# Mutating a helical minibinder against a Tardiphaga phasin

Target, a phasin protein from Tardiphaga (possibly a single domain of it): MFASTLVAMTEASLLGFEASRVVALRMQVFMLGGTAAWDEADLMVREKTKAFGRAFLDLAAGSSQSAVCADLRTIVKENYDRLSERH

Starting binder, 94 residues: SSSSKRRELRRQLAAALAKMKDIYSRIKELRAASSSDDDDDDEEDPVEPPFADEAADHKYAQALFAELLRLDQELLRVVIELLLEEEEEEEEEE

Predicted complex (target, then binder):
């Protein structure tokens, strides 16, 4: 009981940290401008609309917090890997 | 209970997504303007540098990109709060 709350808070904190790293990498892309900046903005909006919409529906349907958090962390990891490779 | 708090967070999520889409529409408009294809450019009289505002266009694009990043962080915060609200409900013990 007490441990499960700690795990959930830890997972949410990790999501926040991992997402902040992606935001920093996106900032670098936007600062350079050009086609890469426009492409990143388009992907970002499409991805956020889909990912957060799905997270909302899953929570409303009774999915566990851990399952939703894990899904979001997977998306964030994919973005980090992509952006770390400079395209 | 916390159902009204979840409803409020859901409204915040929808509002932030709507703002993000609005900013993206403005980015698309700016992109279209900056990539204008002057098909008959050879016919024009390019007297002055009418593009002295290239820096202004980049400046506006950078501002819109920065706003998009800020909204991204806002969306993340709202989602994290919503996730933590779901965990608080699961803490009941009997």
């Amino acid at each position: 009981m007490f441990a499960s709350t700690l795990v959930a808070m830890t997972e949410a904190s990790l999501l926040g940290f991992e997402a902040s790293r992606v935001v920093a990498l996106r900032m670098q892309v936007f600062m350079l401008g050009g086609t890469a900046a426009w492409d990143e903005a388009d992907l970002m909006v499409r991805e956020k609309t889909k990912a957060f919409g799905r997270a909302f529906l899953d929570l409303a349907a009774g999915s566990s917090q851990s399952a939703v958090c894990a899904d979001l962390r997977t998306i964030v990891k994919e973005n980090y890997d992509r952006l770390s490779e400079r395209h | 209970s916390s159902s009204s708090k979840r409803r409020e967070l859901r409204r915040q999520l929808a509002a932030a997504l709507a703002k993000m889409k609005d900013i993206y529409s403005r980015i698309k408009e700016l992109r279209a303007a900056s990539s204008s294809d002057d098909d008959d450019d050879d016919e024009e009289d390019p007297v002055e540098p009418p593009f002295a505002d290239e820096a202004a266009d980049h400046k506006y694009a950078q501002a819109l990109f920065a706003e998009l990043l800020r909204l991204d962080q806002e969306l993340l915060r709202v989602v994290i709060e919503l996730l933590l609200e779901e965990e608080e409900e699961e803490e009941e013990e009997e």

The site was largely helical and hydrophobic. The binder's helix 1 ran past target W38, V45 and F56, while helix 2 stretched from target F30 to T5, passing the charged R26 and K48. All structures and effects on binding here were computed, not measured. Each design was made from the working design, the best up to that point, and compared with it.

## Helix 2 and the edges of the site

L17I/V79L/E90K was predicted to be tolerated. In helix 1, I17 only grazed the target, as the leucine had. In helix 2, L79 kept target F52 and also reached L72, while K90 gave up a faint touch on target Q65. The starting sequence remained the working design.

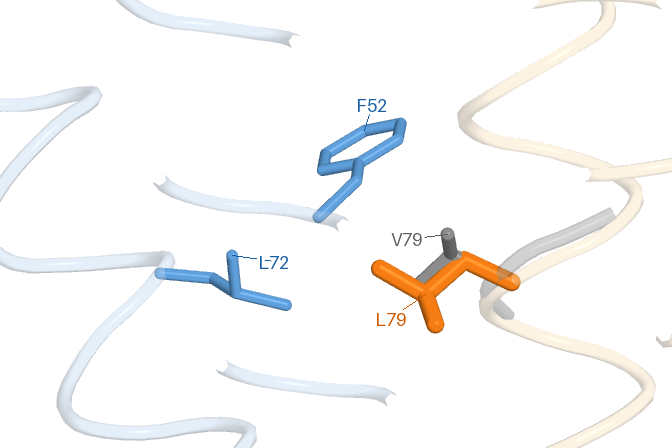
V79L beside target F52 and L72, with the old side chain in gray, the new one in orange and target residues in blue. Dashes in these pictures mark polar contacts in a single prediction; the description keeps to bonds found in a majority of the models.

E91F was predicted to leave binding about the same. Near the end of helix 2, the glutamate's hydrogen bond to target T5 gave way to phenylalanine packing on M1. One peripheral contact may simply have offset the other, and the mutation was not kept.

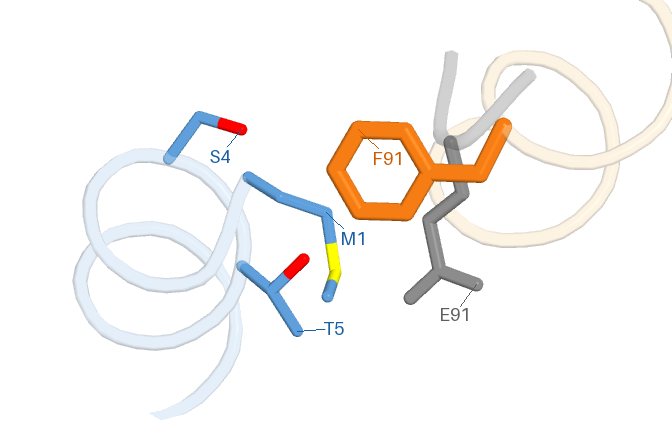
E91F with target M1, S4 and T5.

The charge reversal R10E, in helix 1, was predicted to be neutral and was set aside. Both side chains lay against target F56, which suggested that their aliphatic stems mattered more than their charges.

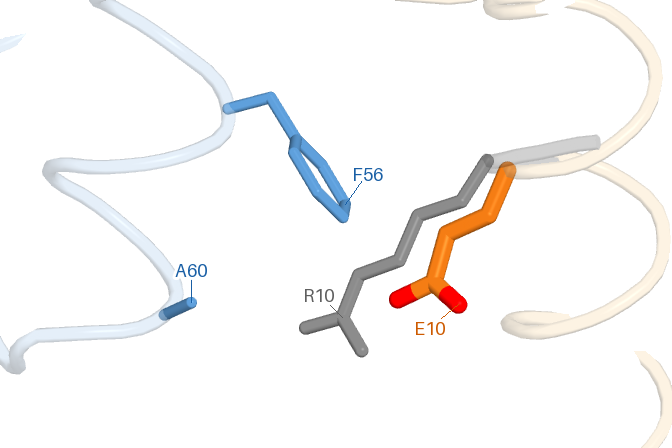
R10E with target F56 and A60.

L75A/E87A was predicted to improve binding and became the working design. Both sites were in helix 2: A75 still met target F52, and position 87 moved from target T5 and A8 to Q65. Binder L17, K21 and L69 gained packing on target F52, T49 and R26, respectively, although binder D72 lost its salt bridge to R26. Smaller side chains may have let the helices settle differently, but neither mutation was tested alone.

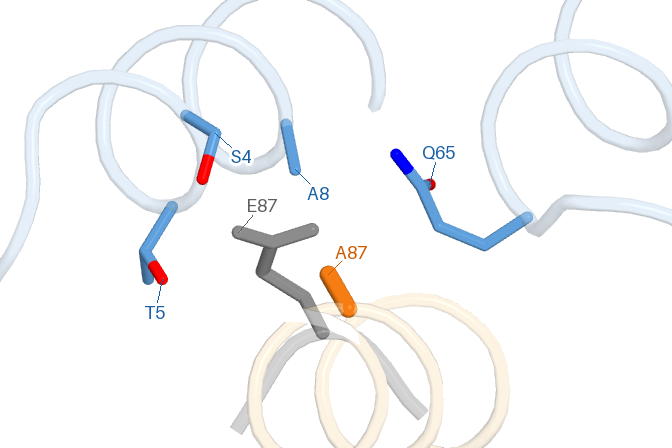
E87A with target S4, T5, A8 and Q65.

L84K, also in helix 2, was predicted to be tolerated. The lysine retained the leucine's packing on target M9 and A12, presumably through its methylene chain, and added a hydrogen bond to S13. With no clear gain, leucine stayed.

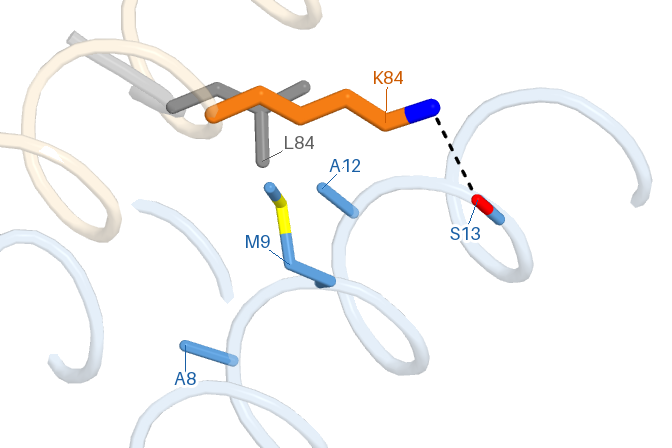
L84K with target A8, M9, A12 and S13.

L83K, one residue earlier, was predicted to impair binding. The leucine had nestled among target L59, Q65, V68 and C69. Lysine kept Q65 and C69 but left the hydrophobic L59 and V68, reaching A8 and forming a salt bridge with E11. The ion pair apparently did not repay the lost nonpolar packing, and the mutation was dropped.

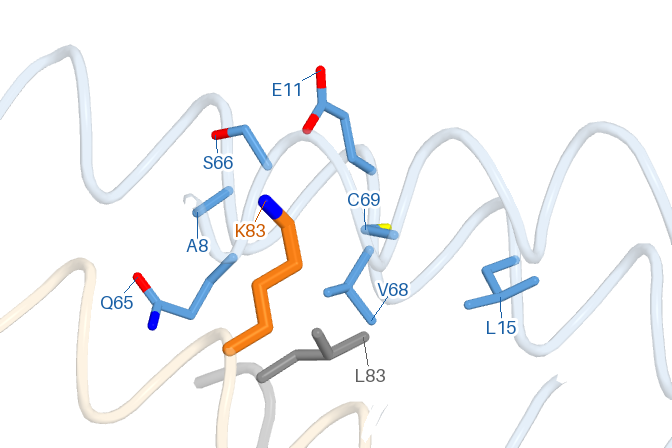
L83K with target A8, E11, Q65, V68 and C69.

## The hydrophobic faces of both helices

L13V was predicted to be advantageous and was carried forward. In the working design, this helix 1 leucine had rested on target F52, whereas valine met both F52 and F56. Binder L17, I80 and L82 also picked up target T49, L15 and F56, respectively, though some other packing was lost. The shorter side chain probably let the binder sit more snugly against the aromatic pair.

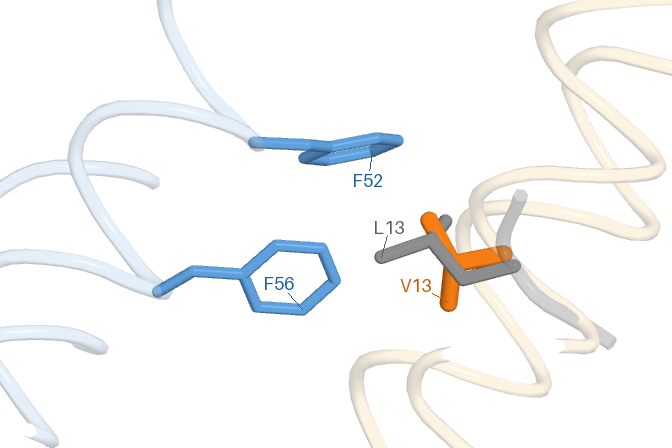
L13V with target F52 and F56.

A75E was predicted to be damaging. The alanine by now only brushed target F52, while glutamate packed against it and formed a salt bridge with target K48. However, binder L17 lost F52 and binder L76 lost target L15. A larger, charged group beside the ring may have disturbed its neighbours, so alanine was retained.

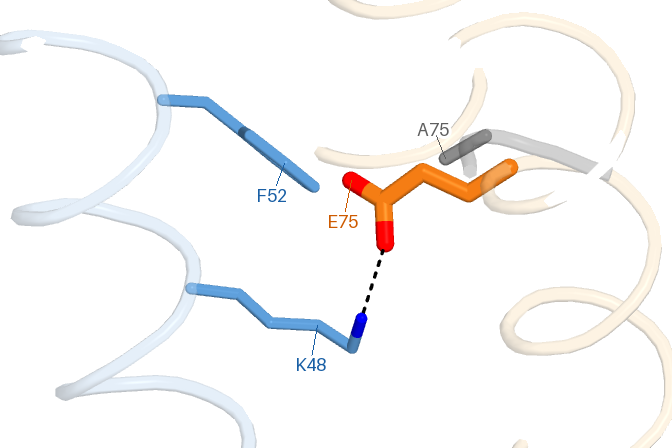
A75E with target K48 and F52.

L83F was predicted to impair binding and was discarded. The leucine had contacted target Q65, V68 and C69; the ring left Q65 and added L59 and L72. Meanwhile binder I80, L84 and E86 lost their packing on target L15, A12 and L59, respectively. Together with L83K, this suggested a pocket suited to leucine's size as well as its hydrophobicity.

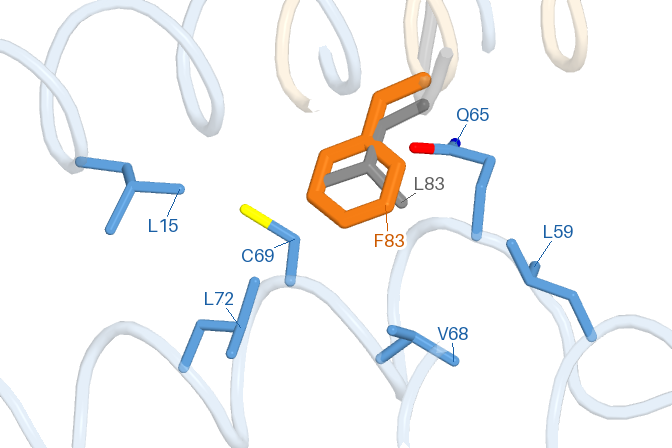
L83F with target L59, Q65, V68, C69 and L72.

Y24L, in helix 1, was predicted to improve binding and joined the working design. Leucine preserved the tyrosine's packing on target A41, D42 and V45 but gave up its hydrogen bond to D42. Binder K28 now formed a salt bridge with D42, and binder M20 regained target V45. Removing the ring plausibly made room for both.

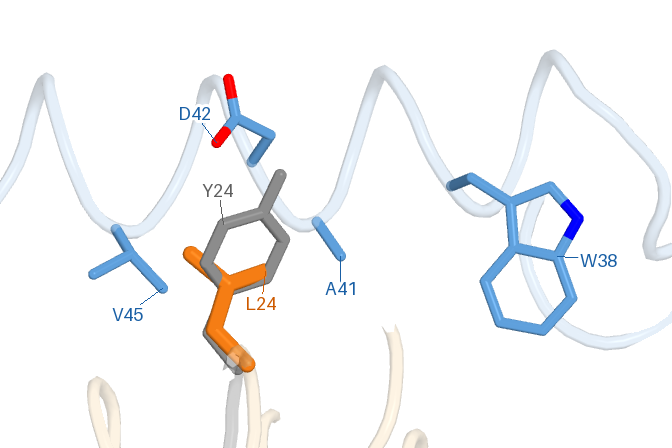
Y24L with target W38, A41, D42 and V45.

The helix 2 combination L76N/I80V/L82F was predicted to be advantageous and was adopted. Position 76 traded packing on target L15 and F52 for contact with A19 and a hydrogen bond to K48. V80 held target L15 as the isoleucine had, and F82 extended its position's reach from target F56 to L59 as well. A polar partner for the lysine and broader nonpolar cover were both plausible contributors, but their effects were not separated.

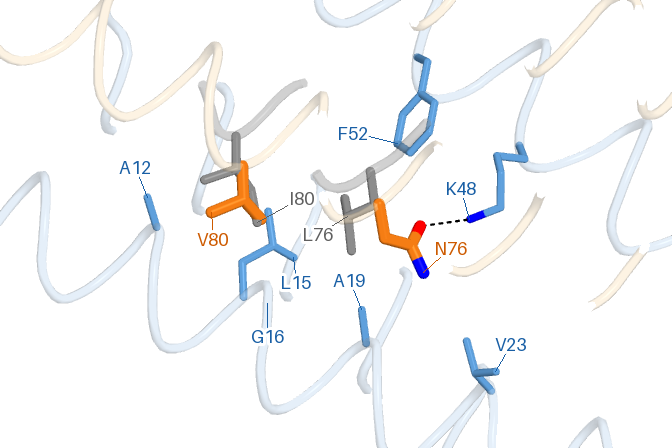
L76N and I80V with target L15, A19, K48 and F52.

## The periphery, the loop and the middle of helix 2

R10Q/E48K/E91G was predicted to have little effect and was not kept. Q10 lay on target F56 as the arginine had, and binder position 48, in the loop, made no lasting contact in either form. G91 lost the packing on target M1 and the hydrogen bond to T5, only skimming F2 and T5. As with E91F, that bond seemed dispensable.

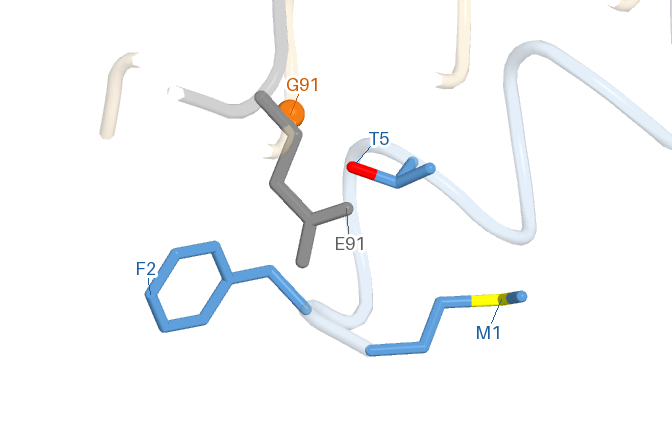
E91G with target M1, F2 and T5.

R10Q/Q62A was predicted to be tolerated, leaving the working design unchanged. Glutamine again maintained the contact with target F56. In helix 2, Q62 had hydrogen-bonded to the target backbone in the starting design but no longer had a steady partner, so alanine removed little.

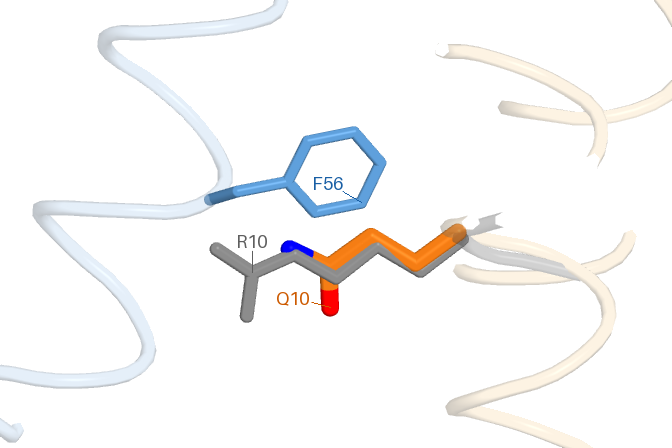
R10Q with target F56.

L17V/K21E/D72K was predicted to impair binding severely and was rejected. In helix 1, L17 had packed on target K48, T49 and F52, but valine scarcely reached the last two; position 21 exchanged packing on T49 for a hydrogen bond. In helix 2, D72 had formed salt bridges with target R26 and K48 and touched M44. Lysine instead put positive charge beside K48, and binder N76 lost its hydrogen bond there. Repulsion and crowding were likely costs, although the helix 1 mutations could have contributed.

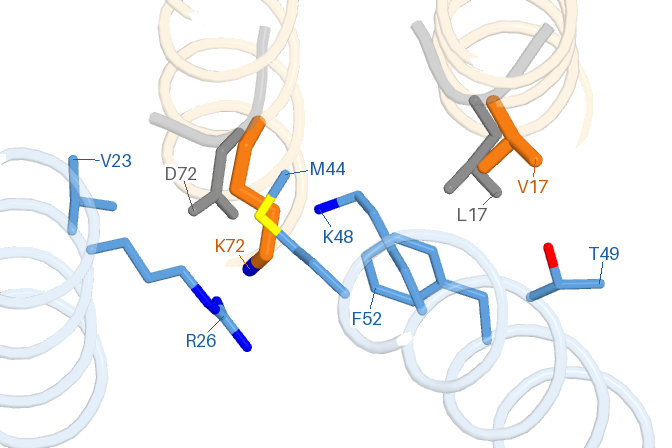
D72K and L17V with target R26, M44, K48, T49 and F52.

I27L/E44D/V47F was predicted to make no real difference and was not carried forward. L27, in helix 1, packed on target W38 just as its isomer had. Binder loop positions 44 and 47 had no steady contact before or after.

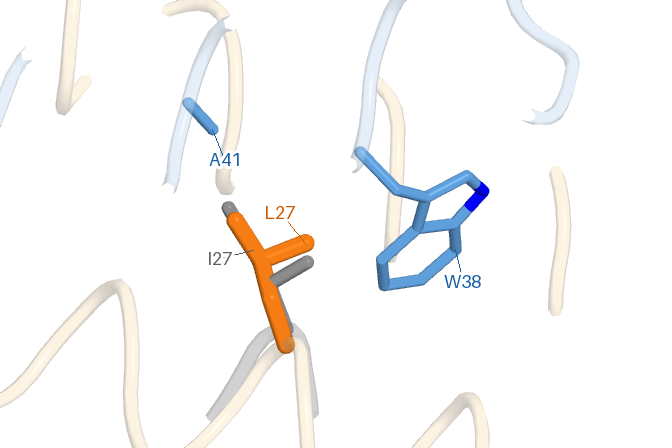
I27L with target W38 and A41.

D72W was predicted to be strongly damaging, and aspartate stayed. Tryptophan packed on target V22, V23, M44 and K48 but forfeited the salt bridges. Binder L68, F82 and E86 also lost target F30, F56 and L59, respectively, suggesting that the bulky ring displaced helix 2 over much of its length.

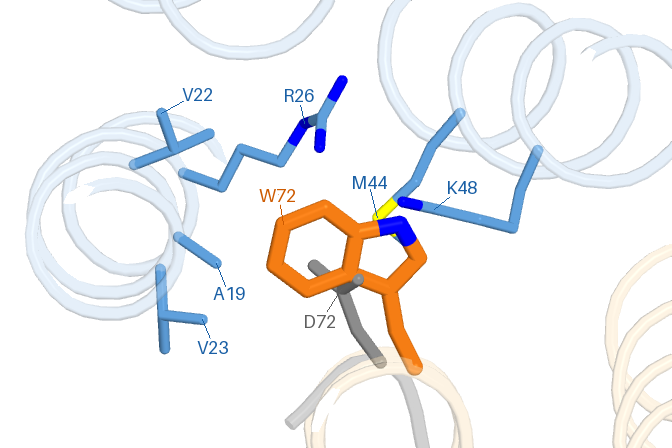
D72W with target V22, V23, R26, M44 and K48.

E43P/E44D/D72G was predicted to be tolerated, but was not adopted. Neither binder loop position engaged the target before or after. G72 lost the salt bridges too and only brushed target M44 and K48. Unless the loop mutations compensated indirectly, those bridges were not essential, and the lysine and tryptophan results were better explained by bulk, with repulsion added for lysine.

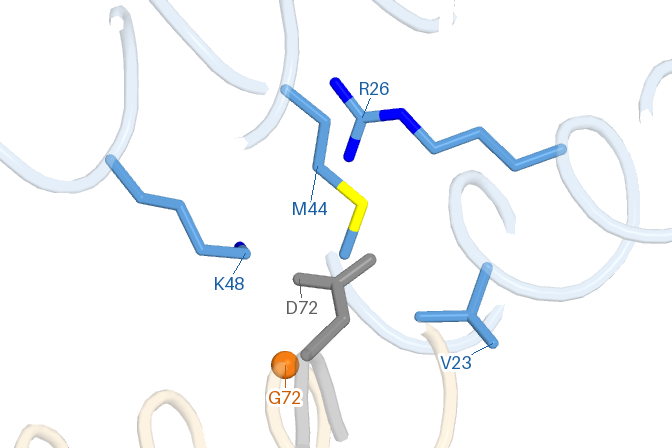
D72G with target V23, R26, M44 and K48.

## The whole interface

The best design carried L13V/Y24L/L75A/L76N/I80V/L82F/E87A. It was predicted to bind far better than the starting sequence, with a confidently modelled interface.

Final sequence: SSSSKRRELRRQVAAALAKMKDILSRIKELRAASSSDDDDDDEEDPVEPPFADEAADHKYAQALFAELLRLDQEANRVVVEFLLEEAEEEEEEE

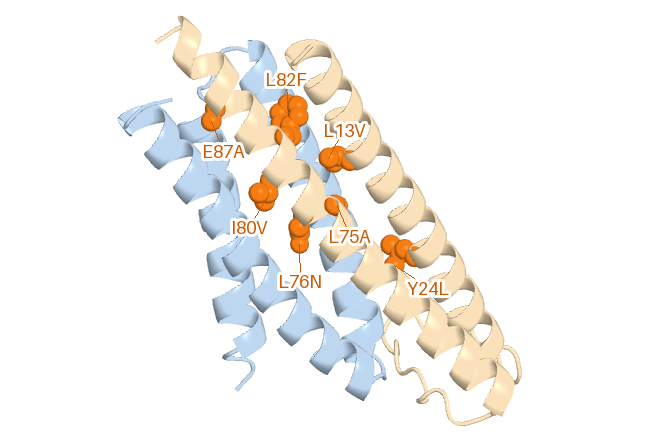
The final complex, with the target in pale blue, the binder in pale orange and side chains that differ from the start as orange spheres.

The predictions favored a long hydrophobic face built from side chains of carefully matched size. On helix 1, that meant valine at 13 against target F52 and F56, and leucine at 24 against A41 and V45, supported by binder L17, M20 and I27. On helix 2, binder F65, L68 and L69, never mutated, covered the region around target F30, while leucine at 83 suited the pocket by target Q65 and C69. Alanines at 75 and 87 were favored as a pair, and N76, V80 and F82 as a group.

Beside target R26 and K48, the predictions favored a small residue at binder position 72: aspartate complemented the charges, though glycine was tolerated. Binder positions 10, 84 and 91 and the tested loop sites accepted substitutions. The choices to avoid were bulk or, probably, positive charge at 72, glutamate at 75, and lysine or phenylalanine at 83. A new salt bridge or a larger ring brought no predicted benefit when it cost the surrounding packing.